User: I'm looking at a computed minibinder against a thioesterase domain-containing protein from Tuberaceae, and I want to learn what makes a design better here.
Target sequence: MASQTPWLSKALTPAEKIHSFFNNIDPNPETKIYDTTLRRDELTLLSAACAPAGTSTFEFTVAPSHTNRMGILHGGCAALIFDVCTTTALSPIAREGFWDYLGITRSLNISYFRPAPVGTVLLIRSEVVQAGRRLATIKGVISRKDDGKVCYTAEHLKVNIPVPSL
Starting binder sequence: SNYVKIKMANITYTYNKKTKEWVITVKAPEYAIEEFFALYAGKKYTLKEMLEIIYKAKQFFRFDFGLQMQIDRLIELVRKVAS

Predicted starting complex, target first:
């Protein structure tokens, strides 16, 4: 029996592929990511592309549940946002036999430059730098929507392992 | 055949339809998920025990978004095979 992977359909636009991936792995948009206070429906997809590279852009508004005691976005929450959002940049270029389930993390390295207080609207831009058969490098930038200043950057190294099958 | 096999990366999960037991085999582990399951290799498990091991993996690797998707697929297949 072969796995059904509707999110890989050539009939889908880049954005539709990301939505289909989310809907097929967890159809409940209110699901707390990894039992944290971050919910999937707090990440709003604004755009995606497959050419010249796989990309995605999300919007996220910092709420009190995402912050440290100083009311600033927790560094761990930024990591969760990057983990999810940079992974989605592979979805527009994924196809049967090529990053079907978008791989697993080898490393996720984050640099923290500026705080994002409660109420800040953030843009998360992700771009596949390179994707081979086994390895991919994706870059992420989180910036403030109002002034464009960069808050965090990430480099996500992913490995494409054989997916569970019969 | 009395055996059904599920494969994920270099891990094989073998189900014996007669005994209703699972065995985990890991060949040449390269990744943390493979090293994790290697700790449980070579012993016979009931479905309940097998699912407990997989859920431990899910918790241990909880901060790897892509791996969570693959573990969920594994759970789905394990339940399907044993039903």
């Amino acid at each position: 029996m072969a796995s059904q992977t509707p999110w890989l359909s050539k009939a889908l636009t880049p954005a539709e592929k990301i939505h289909s991936f989310f809907n097929n792995i967890d159809p409940n948009p209110e699901t707390k990511i990894y039992d944290t206070t971050l919910r999937r429906d707090e990440l709003t997809l604004l755009s995606a592309a497959c050419a010249p590279a796989g990309t995605s852009t999300f919007e996220f508004t910092v709420a009190p549940s995402h912050t440290n005691r100083m009311g600033i976005l927790h560094g761990g929450c930024a990591a969760l946002i990057f983990d999810v959002c940079t992974t989605t940049a592979l979805s527009p270029i994924a196809r049967e036999g090529f990053w079907d389930y978008l791989g697993i993390t080898r490393s996720l390295n984050i640099s923290y430059f500026r705080p994002a207080p409660v109420g800040t609207v953030l843009l998360i831009r992700s771009e596949v730098v390179q994707a081979g058969r086994r390895l991919a490098t994706i870059k992420g930038v989180i910036s403030r929507k109002d002034d464009g200043k960069v808050c965090y950057t990430a480099e996500h190294l992913k490995v494409n392992i054989p997916v569970p099958s019969l | 055949s009395n055996y059904v096999k599920i494969k994920m990366a270099n891990i094989t999960y073998t189900y014996n339809k007669k005994t209703k037991e699972w065995v985990i085999t890991v060949k040449a582990p390269e990744y943390a998920i493979e090293e994790f399951f290697a700790l449980y290799a070579g012993k016979k498990y009931t479905l309940k025990e097998m699912l407990e091991i997989i859920y431990k993996a899910k918790q241990f690797f909880r901060f790897d978004f892509g791996l969570q998707m693959q573990i969920d697929r594994l759970i789905e297949l394990v339940r399907k095979v044993a039903s």
How does the starting design sit?

Expert: Two parts of the binder do most of the work. Strand 1 runs along the target's tail: Ile6 rests on target Leu166, Met8 on Pro164 and Ala9 on Ile161, while the backbones of Lys7 and Ala9 hydrogen-bond with those of Ser165 and Pro162. Helix 3 lays Phe65 and Met69 against target Phe21 and Ile25, Gln70 and Arg73 against Tyr101 and Pro164, and Leu77 against Pro164, Ser165 and Leu166. Between them, loop residue Tyr31 reaches Val159, Ile161 and Arg134. All of this is computed, not measured: both the structures and the verdicts on binding come from predicted complexes and the scores of their interfaces.

User: Before I put V4M plus R73N on the order sheet, tell me: does the pair hurt predicted binding to the target?

Expert: Val4, in strand 1, only grazes target Leu166, whereas Arg73, in helix 3, lies over Tyr101 and Pro164. Yes, modelled binding suffers, and the starting design remains the current lead. The prediction settles on no reliable placement for this mutant, so there are no new contacts to read. Asn is shorter than Arg and probably covers less of Tyr101 and Pro164, but the two substitutions can't be separated.

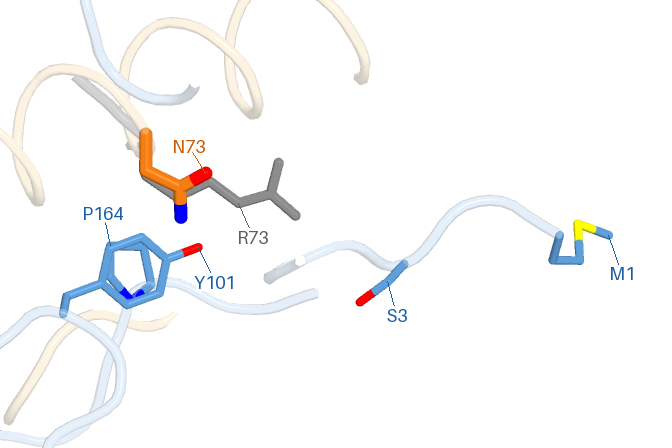
R73N near target Tyr101 and Pro164, with the old side chain gray, the new one orange and the target's residues blue. Only one of the repeated predictions is pictured each time, with dashes for its possible hydrogen bonds; some don't hold up in repeat predictions, and the text doesn't count them.

User: Determine whether the A9Y and R62Q double mutant retains, exceeds or falls short of the current lead's predicted binding.

Expert: Ala9 is a small loop residue against target Ile161, with a backbone-to-backbone hydrogen bond to Pro162. Arg62, in another loop, just reaches Tyr34. The double mutant is expected to fall short of the lead, which stays in place. Its pose is too uncertain to show what Tyr9 or Gln62 would touch. A likely reason is bulk, since Tyr is far larger than Ala where the strand runs close to the target.

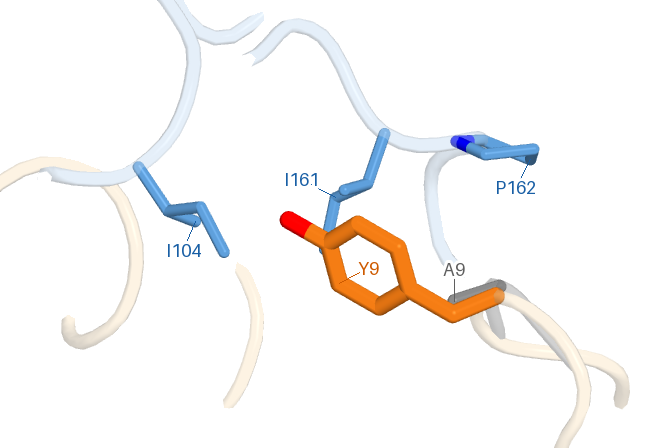
A9Y laid onto the earlier design's pose, near target Ile104, Ile161 and Pro162.

User: Explain whether K7R with Q70E gains or loses affinity for the target compared with the current lead.

Expert: Lys7 holds target Ser165 through its backbone, not its side chain. Gln70, in helix 3, covers Tyr101, Ile161, Val163 and Pro164. The mutant is predicted to lose affinity, so neither substitution is kept. Again no dependable pose emerges. K7R preserves the positive charge, while Q70E puts a negative charge over a mostly nonpolar patch; that may be the costlier change, though the pair doesn't prove it.

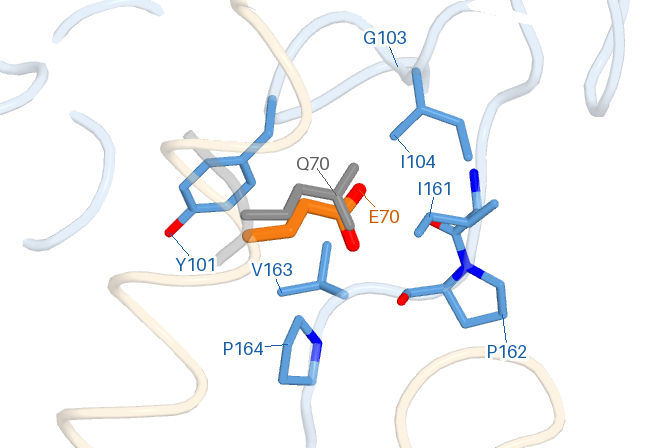
Q70E near target Tyr101, Ile161, Val163 and Pro164.

User: If you have time, could you check whether D72N alone gives the target a stronger partner than the current lead?

Expert: Asp72 is in helix 3 and makes no lasting contact with the target. Yes, a stronger partner, by prediction. D72N becomes the current lead and is carried forward. Asn72 now brushes target Ile25, a contact too slight to explain much. Removing a negative charge beside a nonpolar residue may help, and because this substitution came alone, the predicted gain belongs to it.

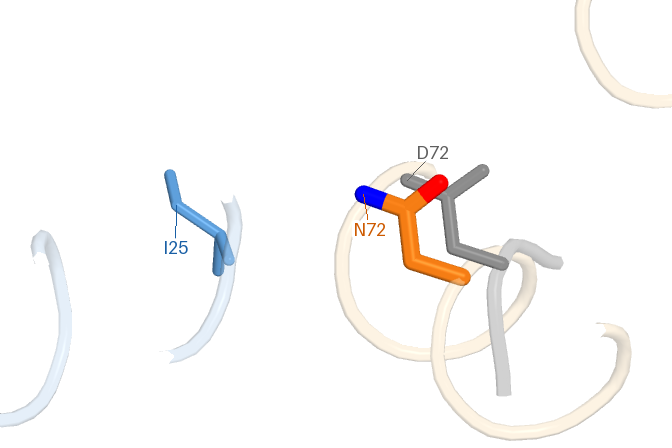
D72N near target Ile25.

User: Would it be possible to tell me how predicted binding shifts, if at all, with L74N and L77S together?

Expert: Both leucines are in helix 3. Leu74 sits on target Pro164, and Leu77 covers Pro164, Ser165 and Leu166. Predicted binding shifts sharply downward, and the D72N design stays the lead. The mutant has no trustworthy pose. The probable reason is polarity: two nonpolar side chains facing Pro164 and Leu166 give way to smaller, polar ones. How the loss divides between them is unknown.

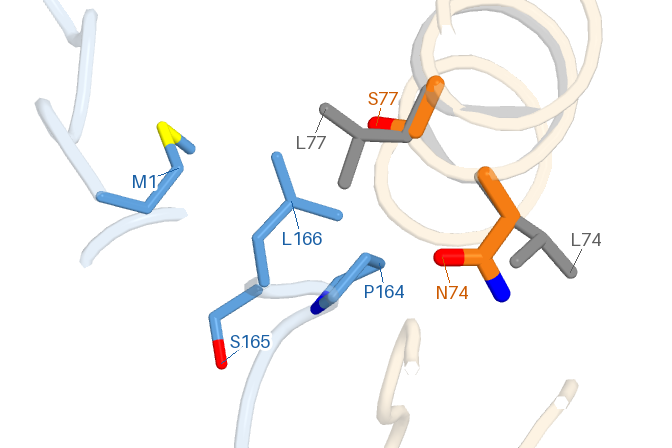
L77S and L74N laid onto the earlier design's pose, near target Pro164, Ser165 and Leu166.

User: Before K7Y and L67N go on the order sheet, tell me: do they hurt predicted binding?

Expert: Lys7 still pairs with target Ser165 by backbone alone, and Leu67, at the start of helix 3, rests on Ile104. Yes, binding is expected to suffer, so the lead is unchanged. The model gives no firm placement for either new side chain. L67N swaps a nonpolar side chain for a polar one opposite isoleucine, a plausible cost, but K7Y may contribute as well.

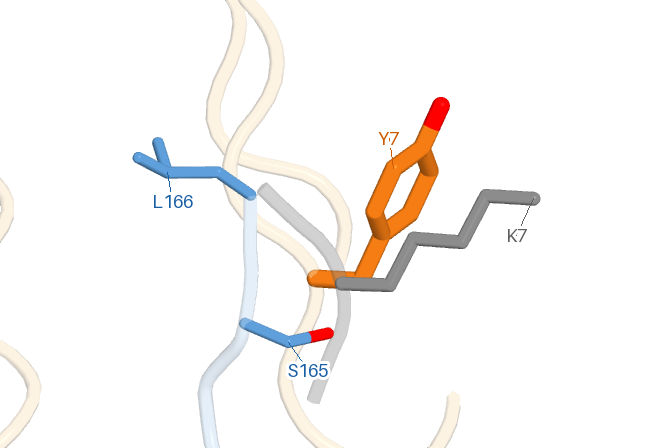
K7Y near target Ser165 and Leu166.

User: Determine whether Y31D with R73H retains, exceeds or falls short of the lead's predicted binding.

Expert: Tyr31, in its loop, lies against target Val159 and Ile161. Arg73 packs against Tyr101 and Pro164 and hydrogen-bonds to Tyr101. The mutant falls far short in the predictions, and the lead stands. No reliable pose remains to inspect. Y31D replaces a large aromatic ring with a small charged group beside two nonpolar residues, which probably costs contact; R73H could add to the loss.

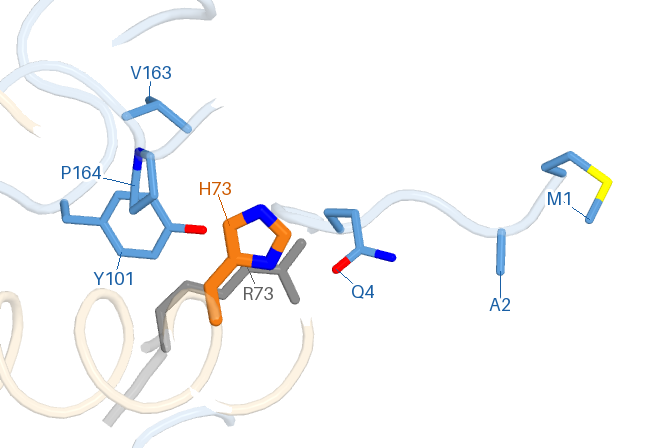
R73H near target Gln4, Tyr101 and Pro164.

User: Does M8W with Q70M gain or lose affinity for the target compared with the current lead?

Expert: Met8, in strand 1, touches target Pro164, and Gln70 covers Tyr101, Ile161, Val163 and Pro164. The mutant is predicted to gain a great deal of affinity, and it becomes the lead with both substitutions carried forward. Trp8 now spans Ile161, Val163 and Pro164 and hydrogen-bonds to the backbone of Pro162. Met70 meets Tyr101, Gly103, Ile104 and Ile161. Ala9 loses its contacts with Ile161 and Pro162, and Phe63 its contact with Tyr34. Larger or less polar side chains seem to suit this nonpolar surface, but the pair shares the credit.

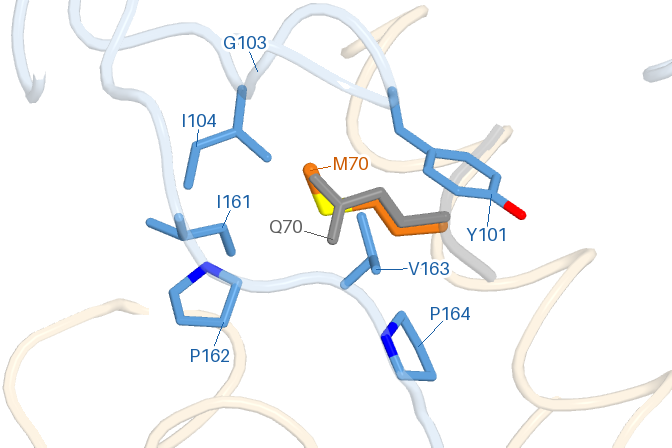
Q70M near target Tyr101, Gly103, Ile104 and Ile161.

User: Could you check whether M69Y with L77Y gives the target a stronger partner than this new lead?

Expert: Met69, in helix 3, nestles against target Phe21 and Ile25; Leu77 covers Pro164, Ser165 and Leu166. No, a much weaker one is predicted, and the lead holds. Tyr69 keeps Ile25 and adds Trp7 and Tyr101 but gives up Phe21. Tyr77 touches the same three residues as Leu77, while Arg73 loses Pro164. These contacts don't account for so large a drop; the bulk of two added rings is one possibility.

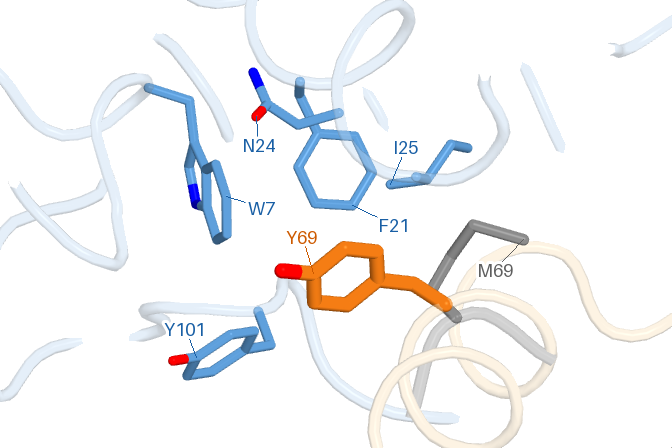
M69Y near target Trp7, Phe21, Ile25 and Tyr101.

User: How does predicted binding shift, if at all, with R62F and V81P?

Expert: Arg62 barely meets target Tyr34 from its loop, and Val81, late in helix 3, barely meets Leu166. Predicted binding essentially doesn't shift, so the lead is kept as it was. Phe62 finds Leu80, Pro81 has no steady contact, and nearby Phe65 and Met70 pick up Ile25 and Val163. Those gains bring no predicted benefit, and the contacts don't say why.

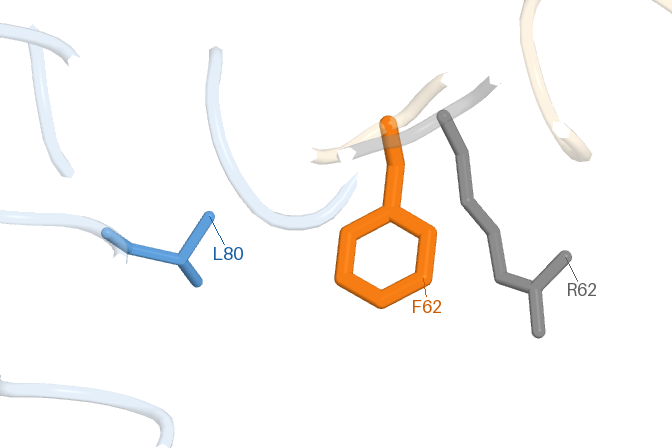
R62F near target Leu80.

User: Before I add Y31H and Q68I to the order sheet, do they hurt predicted binding?

Expert: Tyr31 packs against target Val159 and Ile161 and hydrogen-bonds to Arg134; Gln68, in helix 3, lies on Tyr34. Yes, modelled binding suffers, and the lead remains. His31 touches Ile104 and Ile161 but loses Val159 and Arg134. Ile68 leaves Tyr34 for a faint touch on Ile25, and Asp64 loses a hydrogen bond to Thr105. The smaller ring at 31 may cover the site less well, though Q68I shares the blame.

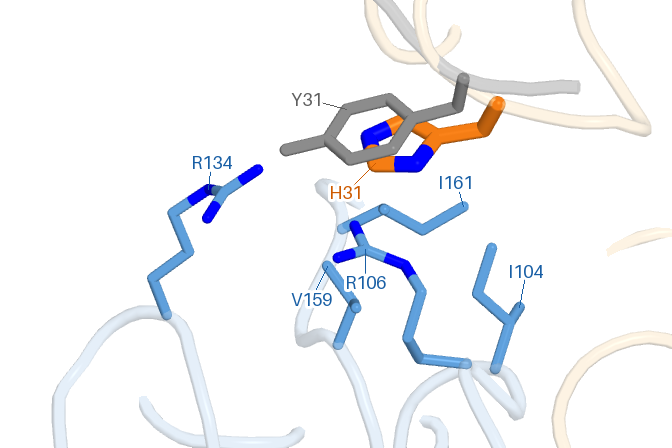
Y31H near target Ile104, Arg134, Val159 and Ile161.

User: Does E52K on its own retain, exceed or fall short of the lead's predicted binding?

Expert: Glu52 is in helix 2, without a steady target contact. The mutant is predicted to retain the lead's binding, and the lead is unchanged. Lys52 has no steady contact either, so even a reversal of charge matters little here. The hydrogen bond from Tyr31 to target Arg134 disappears from the model, which suggests that this bond alone isn't decisive.

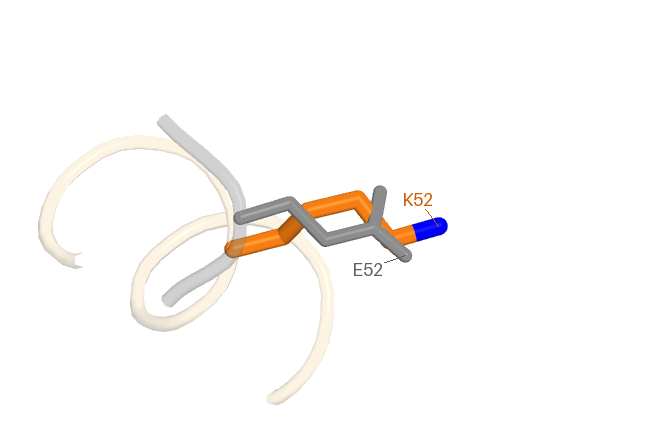
E52K in helix 2, with no target residue close enough to be drawn.

User: And Y31F with L67H: does affinity for the target rise or fall against the current lead?

Expert: Tyr31 has its packing on target Val159 and Ile161 plus the bond to Arg134, and Leu67 sits on Ile104. Affinity is predicted to fall, so the lead stays. Phe31 keeps the packing but, lacking a hydroxyl, loses Arg134. His67 still touches Ile104, and Arg73 drops a hydrogen bond to Gln4. His is more polar than Leu against isoleucine, which may matter, but the pair leaves the cause open.

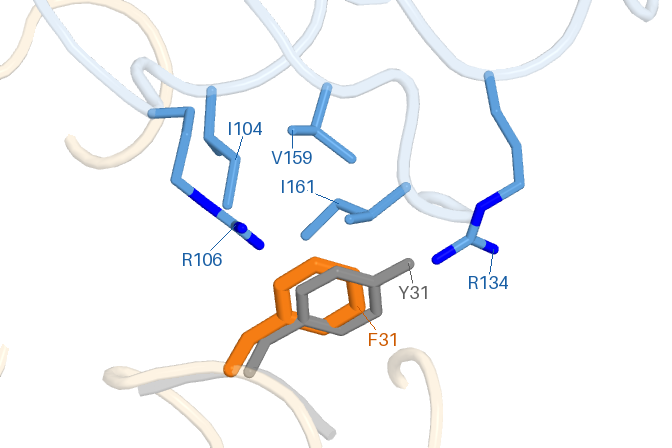
Y31F near target Arg134, Val159 and Ile161.

User: Would F63T with L77F make a stronger partner for the target than the current lead?

Expert: Phe63, in the loop before helix 3, rests on target Leu80, and Leu77 on Pro164, Ser165 and Leu166. No, a far weaker one is predicted, and the lead stands. Thr63 leaves Leu80 for Tyr34, packing there and hydrogen-bonding through its backbone. Phe77 keeps all three of its neighbours. Met70 gains Pro164 and Arg73 a hydrogen bond to Tyr101, but Arg73 and Leu74 both lose Pro164, and Asp64 a hydrogen bond to Thr105. Losing the large nonpolar ring at 63 may contribute; the contacts don't fully explain the size of the drop.

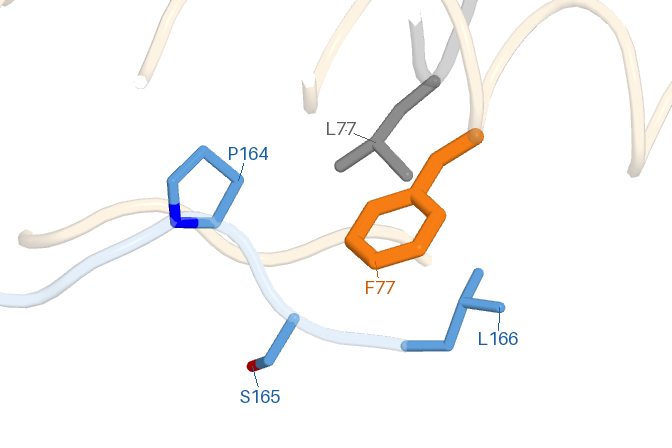
L77F near target Pro164, Ser165 and Leu166.

User: How does predicted binding shift with I6Q and K7L?

Expert: These neighbours are in strand 1: Ile6 packs against target Leu166, and Lys7 pairs with Ser165 through its backbone. Predicted binding shifts far downward, leaving the lead in place. The mutant has no pose firm enough to read. Putting polar Gln opposite Leu166 is a likely cost, but K7L came with it and can't be cleared.

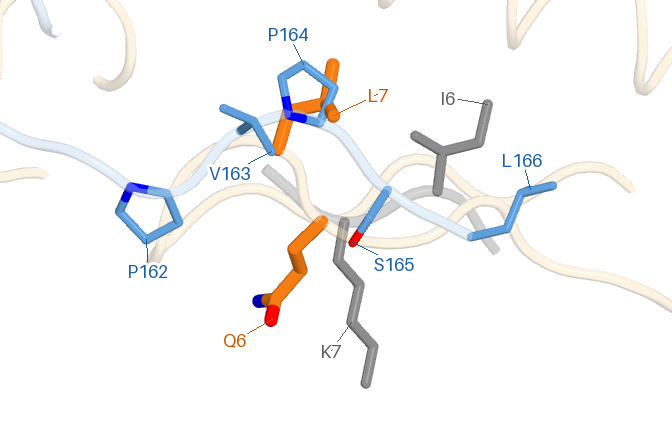
K7L and I6Q laid onto the earlier design's pose, near target Pro164, Ser165 and Leu166.

User: Before Q59K and F65L go on the order sheet, do they hurt predicted binding?

Expert: Gln59, in helix 2, has no steady target contact. Phe65 opens helix 3 against target Phe21, Phe22, Tyr34, Asp83, Val84 and Thr87, with backbone hydrogen bonds to Tyr34 and Asp83. No, they are predicted to help, and both are carried forward in a new lead. Lys59 still touches nothing steadily. Leu65 keeps Phe21, Tyr34, Thr87 and the backbone bond to Tyr34, and adds Ile25. Tyr31 gains Ile104, and Met69 gains Trp7 and Asn24. A smaller nonpolar side chain may let its neighbours settle closer, although Q59K was never tested apart.

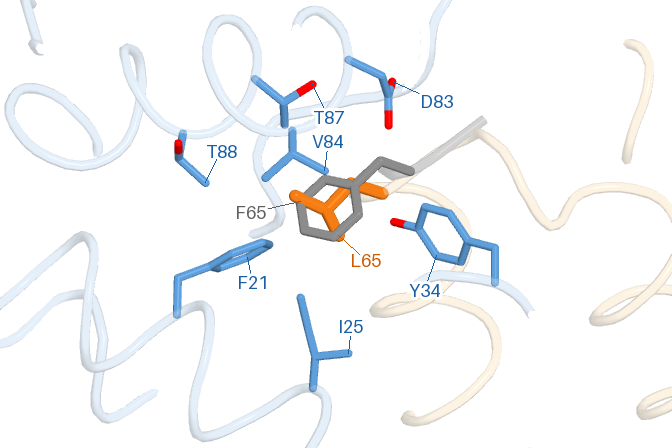
F65L near target Phe21, Ile25, Tyr34, Asp83, Val84 and Thr87.

User: Where does that leave the design?

Expert: This last lead is the overall best. It carries D72N, M8W, Q70M, Q59K and F65L, and is predicted to bind far better than the starting design. Whether it really binds is unknown.
Final binder sequence: SNYVKIKWANITYTYNKKTKEWVITVKAPEYAIEEFFALYAGKKYTLKEMLEIIYKAKKFFRFDLGLQMMINRLIELVRKVAS

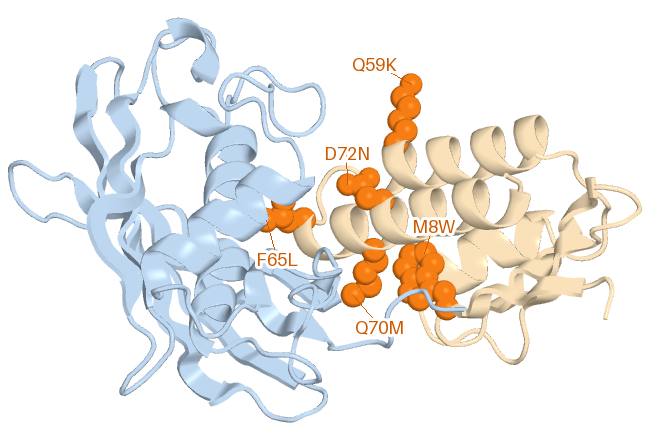
The whole final complex, with the target pale blue, the binder pale orange and the side chains that differ from the start shown as orange spheres.

User: So what does this target want from a binder?

Expert: The predictions favor a mostly nonpolar face on two elements. On strand 1, position 8 does well with a broad aromatic such as Trp over target Ile161, Val163 and Pro164, and position 6 with a nonpolar side chain against Leu166. Position 7 works through its backbone; Arg, Tyr and Leu there all came in losing pairs, so keeping Lys is the cautious choice.

On helix 3, the favored side chains are Leu at 65, near Phe21, Ile25 and Tyr34; Leu at 67, on Ile104; Met at 69, among Trp7, Phe21 and Ile25; and Met at 70, on Tyr101, Ile104 and Ile161. Arg73 seems worth keeping by Tyr101 and Pro164, as does Leu74 on Pro164. Leu77 deserves particular care: Ser, Tyr and Phe there all came in pairs predicted far worse, even though the two aromatics kept its contacts.

In the loops, Tyr31 looks better kept than changed to Asp, His or Phe, and Phe63 better than Thr. What to avoid is polar or charged groups facing the nonpolar patches, and extra bulk where the fit is already close. Away from the contacts there is more freedom: E52K was neutral, and D72N, tested alone, helped. Most of the other lessons rest on paired substitutions, so they are leads to test one at a time.